Researcher: The target is the Ragulator complex protein LAMTOR5 homolog from Dictyostelia: MDKQLADTFTQLSQQNGVVGYCCVDESGLCLKAHGNKQSSNAGFYKSLLDKSKFLTQSGEPANIVIETDTANIFIQQNDKITLSVSKLP

The starting nanobody, numbered sequentially along its chain, is: QGQLVESGGGLVQPGGSLRLSCADAGDNFVLQPMAWYRQAPGKERELVARIHILGSTTYADFVKGRFTISRDNAKSTLYLQMNSLKPEDTAMYYCARGDFFGPGRRYWGQGTRVTVSA

Predicted complex (target, then binder):
């Protein structure tokens, strides 16, 4: 885990309103889960991002936001690593 | 937002080097995806390089290893090291900041001019 990734986890843990995050590798395995995130959901986040590549002009994955009554779930993928962050509305 | 300030542009001969800087006066720099774009006269703005909050970098094909994007989280500053510059690299170079919690939102600096000529 490189320095930038470690800095990101540290800052996420300090970010107001963040209630959890989950980092998922290329194979769909959870690299790190924190807060209200369960590792069993890692594959769902990755699958959403993988499928989004078919909807973009560039073939790059989209950035996804899922808005729920209790949290907004921000999901991004870069270089085959998927990050899901849940933040209070 | 006038919180992104680019610097380091100038006139340079082919084969020369420049280091562009982008100071971000905003907060929460670590969670901001950052990029460099460029726009030559009469052309559309195009991506040069991108650095994601997960640490990975992406370069346009025309860069071909000549440019390196980096960030210094302690100084809230984004860099672009440009080596082996060519006349076709002449353009206005823009710093762009994304927002992880606002996908689709992008904030631009005013740009710094790079001119490569003999």
């Amino acid at each position: 885990m490189d320095k930038q990734l470690a800095d990101t986890f540290t800052q996420l843990s300090q970010q107001n309103g963040v209630v959890g995050y989950c980092c998922v590798d290329e194979s769909g395995l959870c690299l790190k889960a924190h807060g209200n995130k369960q590792s069993s959901n890692a594959g769902f986040y990755k699958s959403l991002l993988d499928k989004s590549k078919f909807l973009t002009q560039s073939g790059e994955p989209a950035n996804i936001v899922i808005e729920t009554d209790t949290a907004n779930i921000f999901i991004q993928q870069n270089d085959k690593i998927t990050l899901s962050v849940s933040k209070l509305p | 937002q006038g919180q992104l300030v680019e610097s380091g542009g100038g006139l340079v001969q082919p084969g020369g080097s420049l280091r562009l800087s982008c100071a971000d006066a905003g907060d929460n720099f670590v969670l901001q995806p950052m990029a460099w774009y460029r726009q030559a006269p009469g052309k559309e703005r195009e991506l040069v390089a991108r650095i994601h909050i997960l640490g990975s970098t992406t370069y346009a094909d025309f860069v071909k290893g000549r440019f390196t994007i980096s960030r210094d989280n302690a100084k809230s500053t984004l860099y672009l090291q440009m080596n082996s510059l060519k006349p076709e690299d002449t353009a206005m170079y823009y710093c762009a900041r994304g927002d992880f919690f606002g996908p689709g939102r992008r904030y631009w600096g005013q740009g710094t001019r790079v001119t490569v000529s003999a």

Modeller: All structures and outcomes here are computed predictions, not experimental measurements.

Researcher: Would the V30L+H52G variant outcompete the starting design for the target?

Modeller: Plausibly not; they look evenly matched in the predictions, so the start remains the current lead. In CDR1, Leu30 keeps valine's packing against target Asp7 and Gln11, drops Thr8 and adds a backbone hydrogen bond to Gln11. In CDR2, Gly52 gives up histidine's hydrogen bond to target Gln76 and only grazes Asn78. Binder Asn28 and Asn73 lose their bonds to target Gln11 and Asp7, respectively. The contacts don't explain the tie.

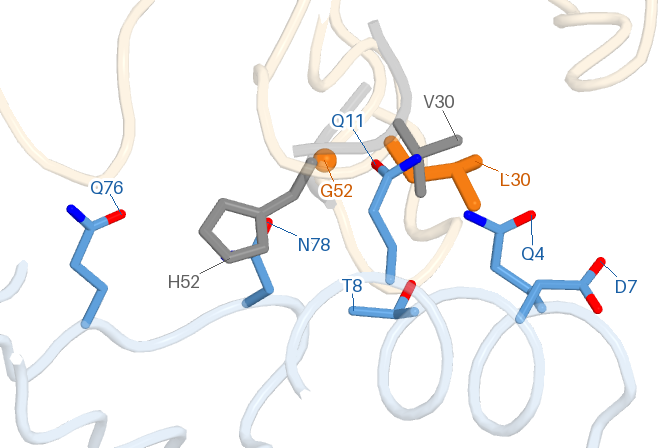
V30L+H52G near target Gln11, Gln76 and Asn78, with old side chains gray, new ones orange and target residues blue. In every panel, a dashed line is a polar contact in that particular model; a bond that most other predictions lack is treated as absent in the text.

Researcher: How does H52T alter the way the binder recognises the target?

Modeller: Predicted recognition worsens sharply. Binder His52 bonds to target Gln76 and rests against Asn78. The shorter, branched threonine may be unable to do both, but the variant has no reliable pose to inspect.

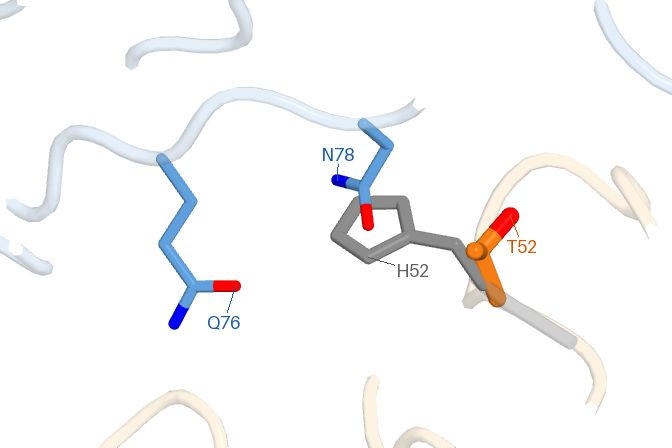
H52T beside target Gln76 and Asn78.

Researcher: Could R50N cost the binder some of its grip?

Modeller: No, the modelled grip tightens, and this becomes the current lead. Arg50 in CDR2 only brushes target Glu60, and Asn50 makes no lasting contact. Binder Val30 gains a backbone hydrogen bond to target Gln4, so the benefit may be indirect.

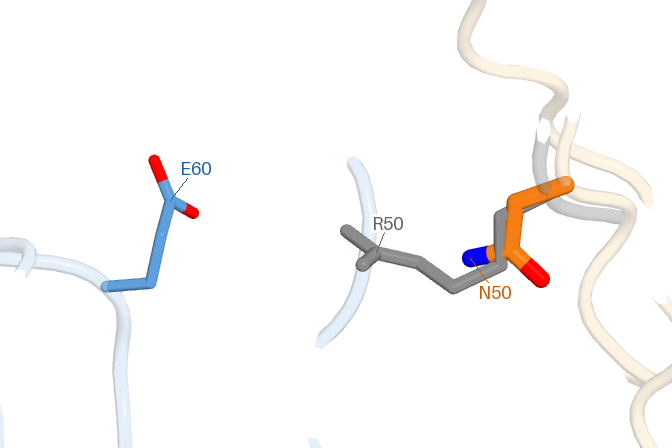
R50N beside target Glu60.

Researcher: If the current lead acquires Q32N+T58K, which direction would binding move?

Modeller: Upward, the predictions suggest, and both mutations carry forward. CDR1 position 32 has no stable target contact before or after. In CDR2, Lys58 forms a salt bridge with target Glu60, where threonine had no steady partner. Pairing opposite charges is a plausible cause, though this step doesn't separate the mutations.

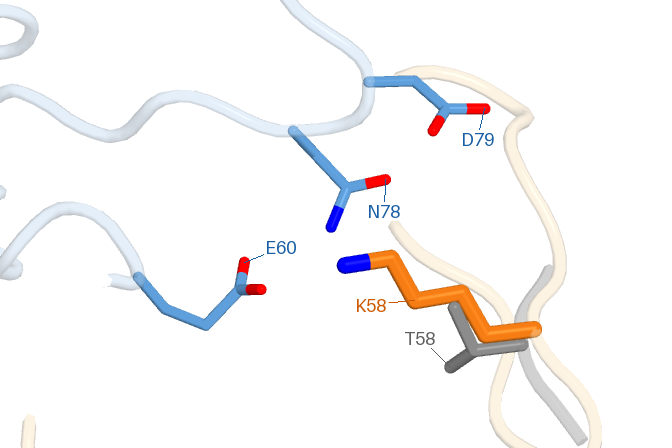
T58K with target Glu60, Asn78 and Asp79.

Researcher: Would H52S outcompete the current lead?

Modeller: No, it is predicted to lose. Binder Ser52 still touches target Asn78 but lacks histidine's hydrogen bond to Gln76, probably for want of reach. Framework Arg71 also leaves target Gln4, although binder Val30 picks up target Thr8.

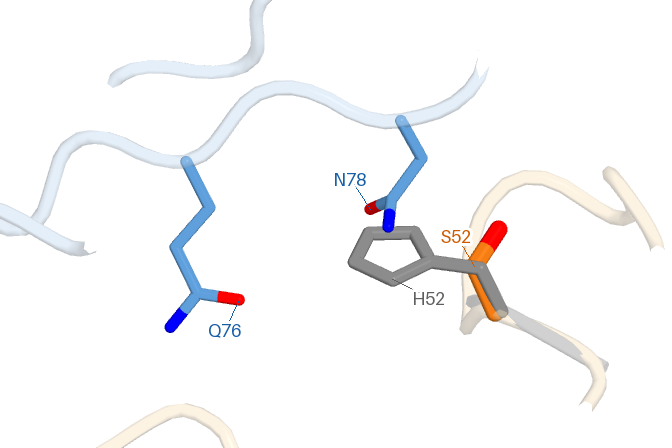
H52S beside target Gln76 and Asn78.

Researcher: How does L54W alter recognition?

Modeller: Computed recognition worsens. Leu54 in CDR2 sits against a hydrophobic patch of target Leu5, Ile81 and Leu83. Tryptophan keeps these, spreads onto Gln76, Gln77 and Asn78, and bonds to the Asn78 backbone. However, binder Val30 and Asn73 lose their hydrogen bonds to target Gln4, and binder Ser56 shifts its bond to target Asn78's backbone. The larger ring may gain contact by displacing its neighbours.

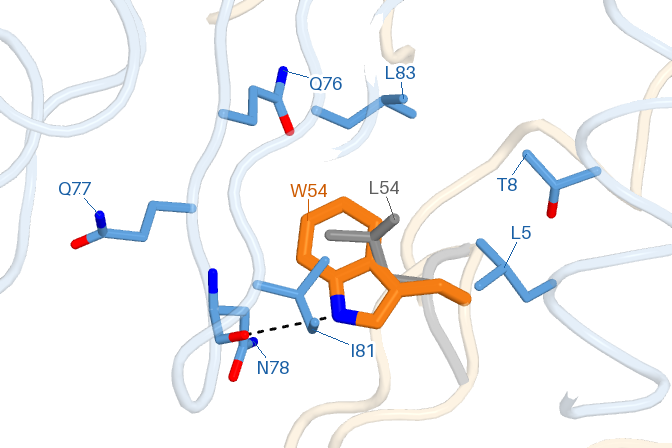
L54W among target Leu5, Gln76, Asn78, Ile81 and Leu83.

Researcher: Could F101L cost some grip?

Modeller: Yes, the predicted grip loosens greatly. Phe101 in CDR3 lies against target Gln15, Phe74, Val85 and Lys87. Leucine misses Lys87, and binder Pro103 comes away from target Asn63, Val65 and Phe74. Hydrophobicity alone seems insufficient; the flat ring may also position the loop.

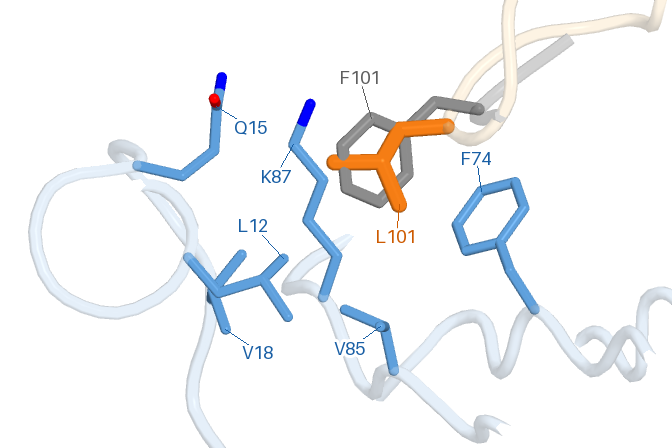
F101L among target Gln15, Phe74, Val85 and Lys87.

Researcher: Which way would binding move with F101W+P103S?

Modeller: Far downward, by the prediction. Binder Trp101 keeps target Phe74, Val85 and Lys87 but trades Gln15 for Leu12. Ser103 loses proline's contacts with target Asn63, Val65 and Phe74, while binder Phe100 gains a backbone hydrogen bond to target Gln76. The bulkier ring, the loss of rigid proline, or both could be responsible.

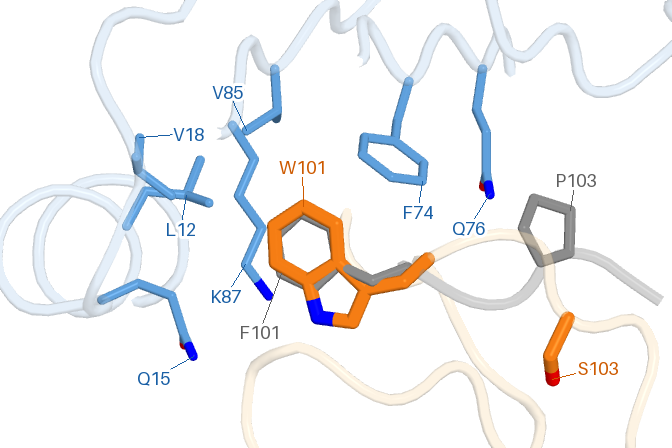
F101W+P103S near target Leu12, Gln15, Phe74, Val85 and Lys87.

Researcher: Would L31T outcompete the current lead?

Modeller: No, it is expected to lose. Leu31 in CDR1 lies along the target helix at Thr8, Gln11 and Leu12, whereas threonine touches only Gln15. Despite some new packing elsewhere, binder Asn28 and Val30 lose hydrogen bonds to target Gln11 and Gln4, respectively. This helix face seems to prefer the longer, nonpolar side chain.

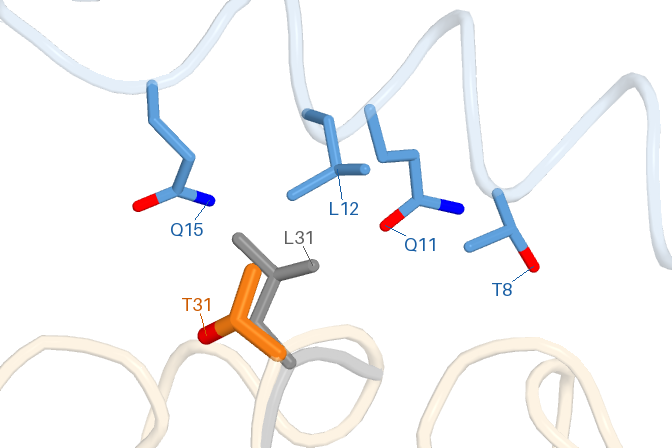
L31T beside target Thr8, Gln11, Leu12 and Gln15.

Researcher: What does S56G do to recognition?

Modeller: Predicted recognition improves, and the mutation joins the current lead. Ser56 in CDR2 hydrogen-bonds to target Asn78 and touches Asp79. Glycine gives up Asp79 and bonds to Asn78 through its backbone, while binder Leu54 also settles against that asparagine. Glycine's flexibility may let the loop fit more closely.

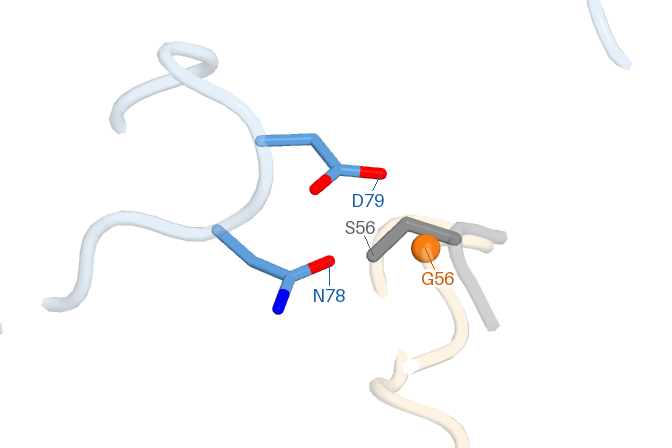
S56G beside target Asn78 and Asp79.

Researcher: Could V30L+L54I cost the binder some grip?

Modeller: Yes, the computed grip loosens a great deal, although both positions keep their packing partners. The backbone bond to target Asn78 moves from binder Gly56 to Gly55, binder Leu31 leaves target Thr8, and framework Asn73 loses its bond to target Gln4. Altered side-chain shapes may nudge the loops, but neither mutation can be singled out.

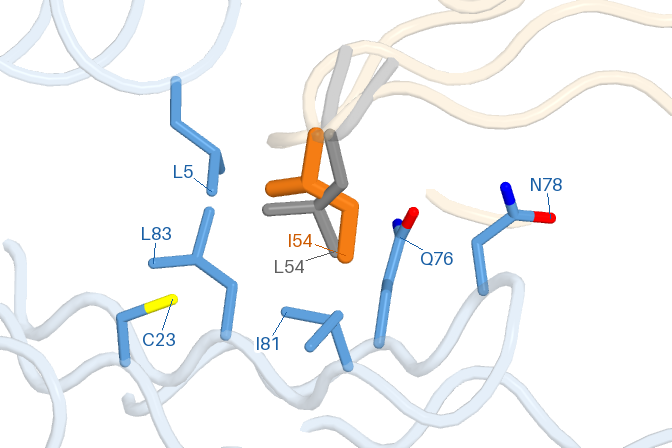
L54I among target Leu5, Asn78, Ile81 and Leu83.

Researcher: If the current lead acquires F101V, where would binding go?

Modeller: Steeply downward, in the prediction. Binder Val101 retains target Phe74 and Val85 but loses Gln15 and Lys87, and binder Pro103 lifts off target Asn63 and Val65. Valine appears too small to span this site.

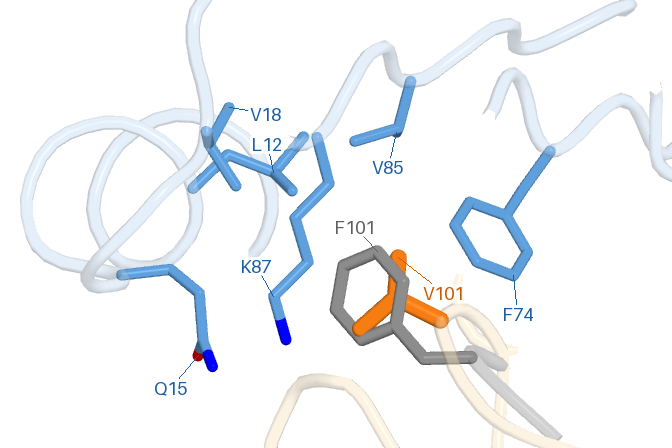
F101V among target Gln15, Phe74, Val85 and Lys87.

Researcher: Would G55T+F100S outcompete the current lead?

Modeller: No, it is predicted to lose heavily, and it sits differently on the target. Phe100 in CDR3 covers target Phe74, Gln76, Leu83 and Val85; serine makes only a backbone hydrogen bond to Asn63. In CDR2, Thr55 presses on target Asn78, which glycine merely skims. Losing the aromatic ring is a likely cause, but threonine could also strain its loop.

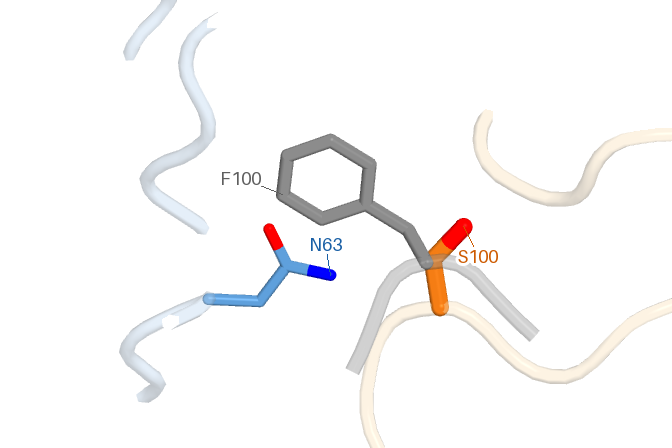
F100S near target Asn63, with the old binder laid onto the new pose.

Researcher: How does H52E alter recognition?

Modeller: Modelled recognition becomes far worse. Binder Glu52 stays against target Asn78 but loses histidine's bond to Gln76. Binder Asn28 also loses its bond to target Gln15, though binder Phe100 gains a backbone bond to target Gln76. A carboxylate seems a poor substitute for a ring that can donate a hydrogen bond.

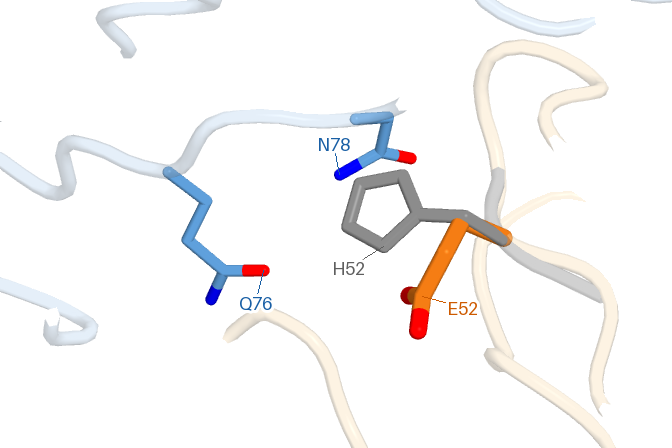
H52E beside target Gln76 and Asn78.

Researcher: Could H52G+R105K cost some grip?

Modeller: Yes, the predicted grip loosens. Binder Gly52 loses the bond to target Gln76 and most contact with Asn78, while CDR3 position 105 has no steady partner either way. Binder Leu31 leaves target Thr8, and binder Phe100 gains a backbone bond to target Gln76. Removing histidine may be the cause, but the earlier V30L+H52G tie suggests its cost depends on the surrounding sequence.

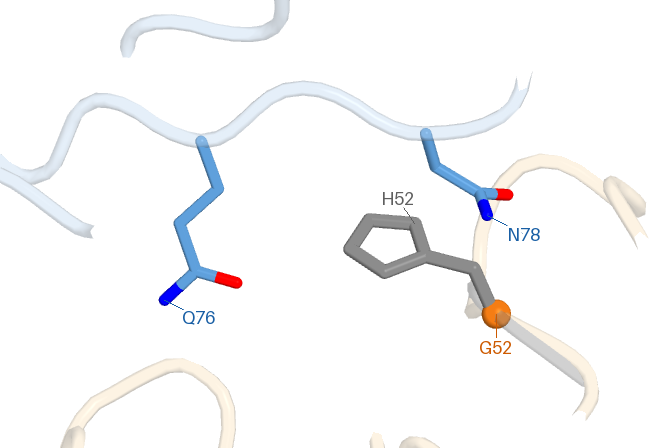
H52G beside target Gln76 and Asn78.

Researcher: Which direction would binding move with F101N?

Modeller: Far downward, as computed, and no dependable pose emerges. A small polar amide presumably cannot replace binder Phe101's ring against target Gln15, Phe74, Val85 and Lys87.

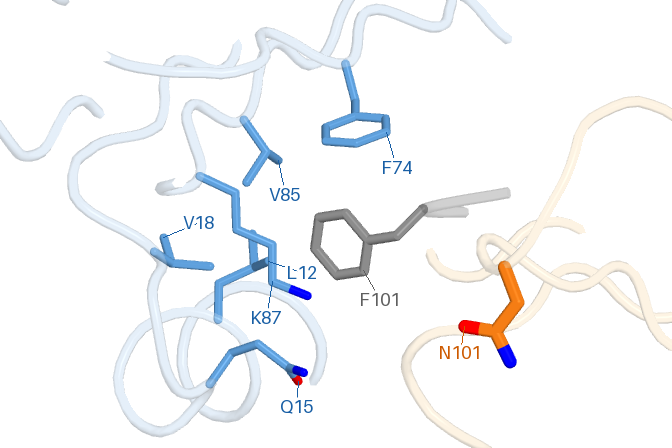
F101N laid onto the earlier design's pose, near target Gln15, Phe74, Val85 and Lys87.

Researcher: Which design ranks best overall?

Modeller: The one carrying Q32N+R50N+S56G+T58K. It is predicted to bind far better than the start, with a confidently modelled interface. Its sequence is: QGQLVESGGGLVQPGGSLRLSCADAGDNFVLNPMAWYRQAPGKERELVANIHILGGTKYADFVKGRFTISRDNAKSTLYLQMNSLKPEDTAMYYCARGDFFGPGRRYWGQGTRVTVSA

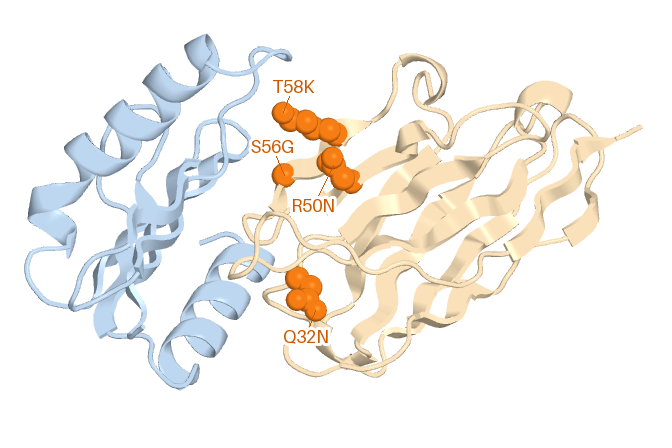
The whole final complex, with the target pale blue, the binder pale orange and side chains that differ from the start as orange spheres.

Researcher: What does this target want from a binder?

Modeller: The predictions favor closely fitted nonpolar side chains: binder Phe100 and Phe101 over target Phe74 and Val85, Pro103 against target Asn63 and Val65, Leu54 on target Leu5, Ile81 and Leu83, and Leu31 along the target helix. The evidence for Phe100 and Pro103 comes only from paired mutations.

Around these, they favor binder His52 bonding to target Gln76, a flexible Gly56 beside target Asn78, asparagine over arginine at binder position 50, and probably a positive Lys58 facing target Glu60. Binder Asn28, Asn73 and the Ile53 backbone add hydrogen bonds in and beside the target helix.

They argue against smaller side chains at binder position 101, tryptophan at 54, threonine at 31, and serine, threonine or glutamate at 52. Added bulk deserves caution even when it gains contacts, because it may disturb hydrogen bonds nearby.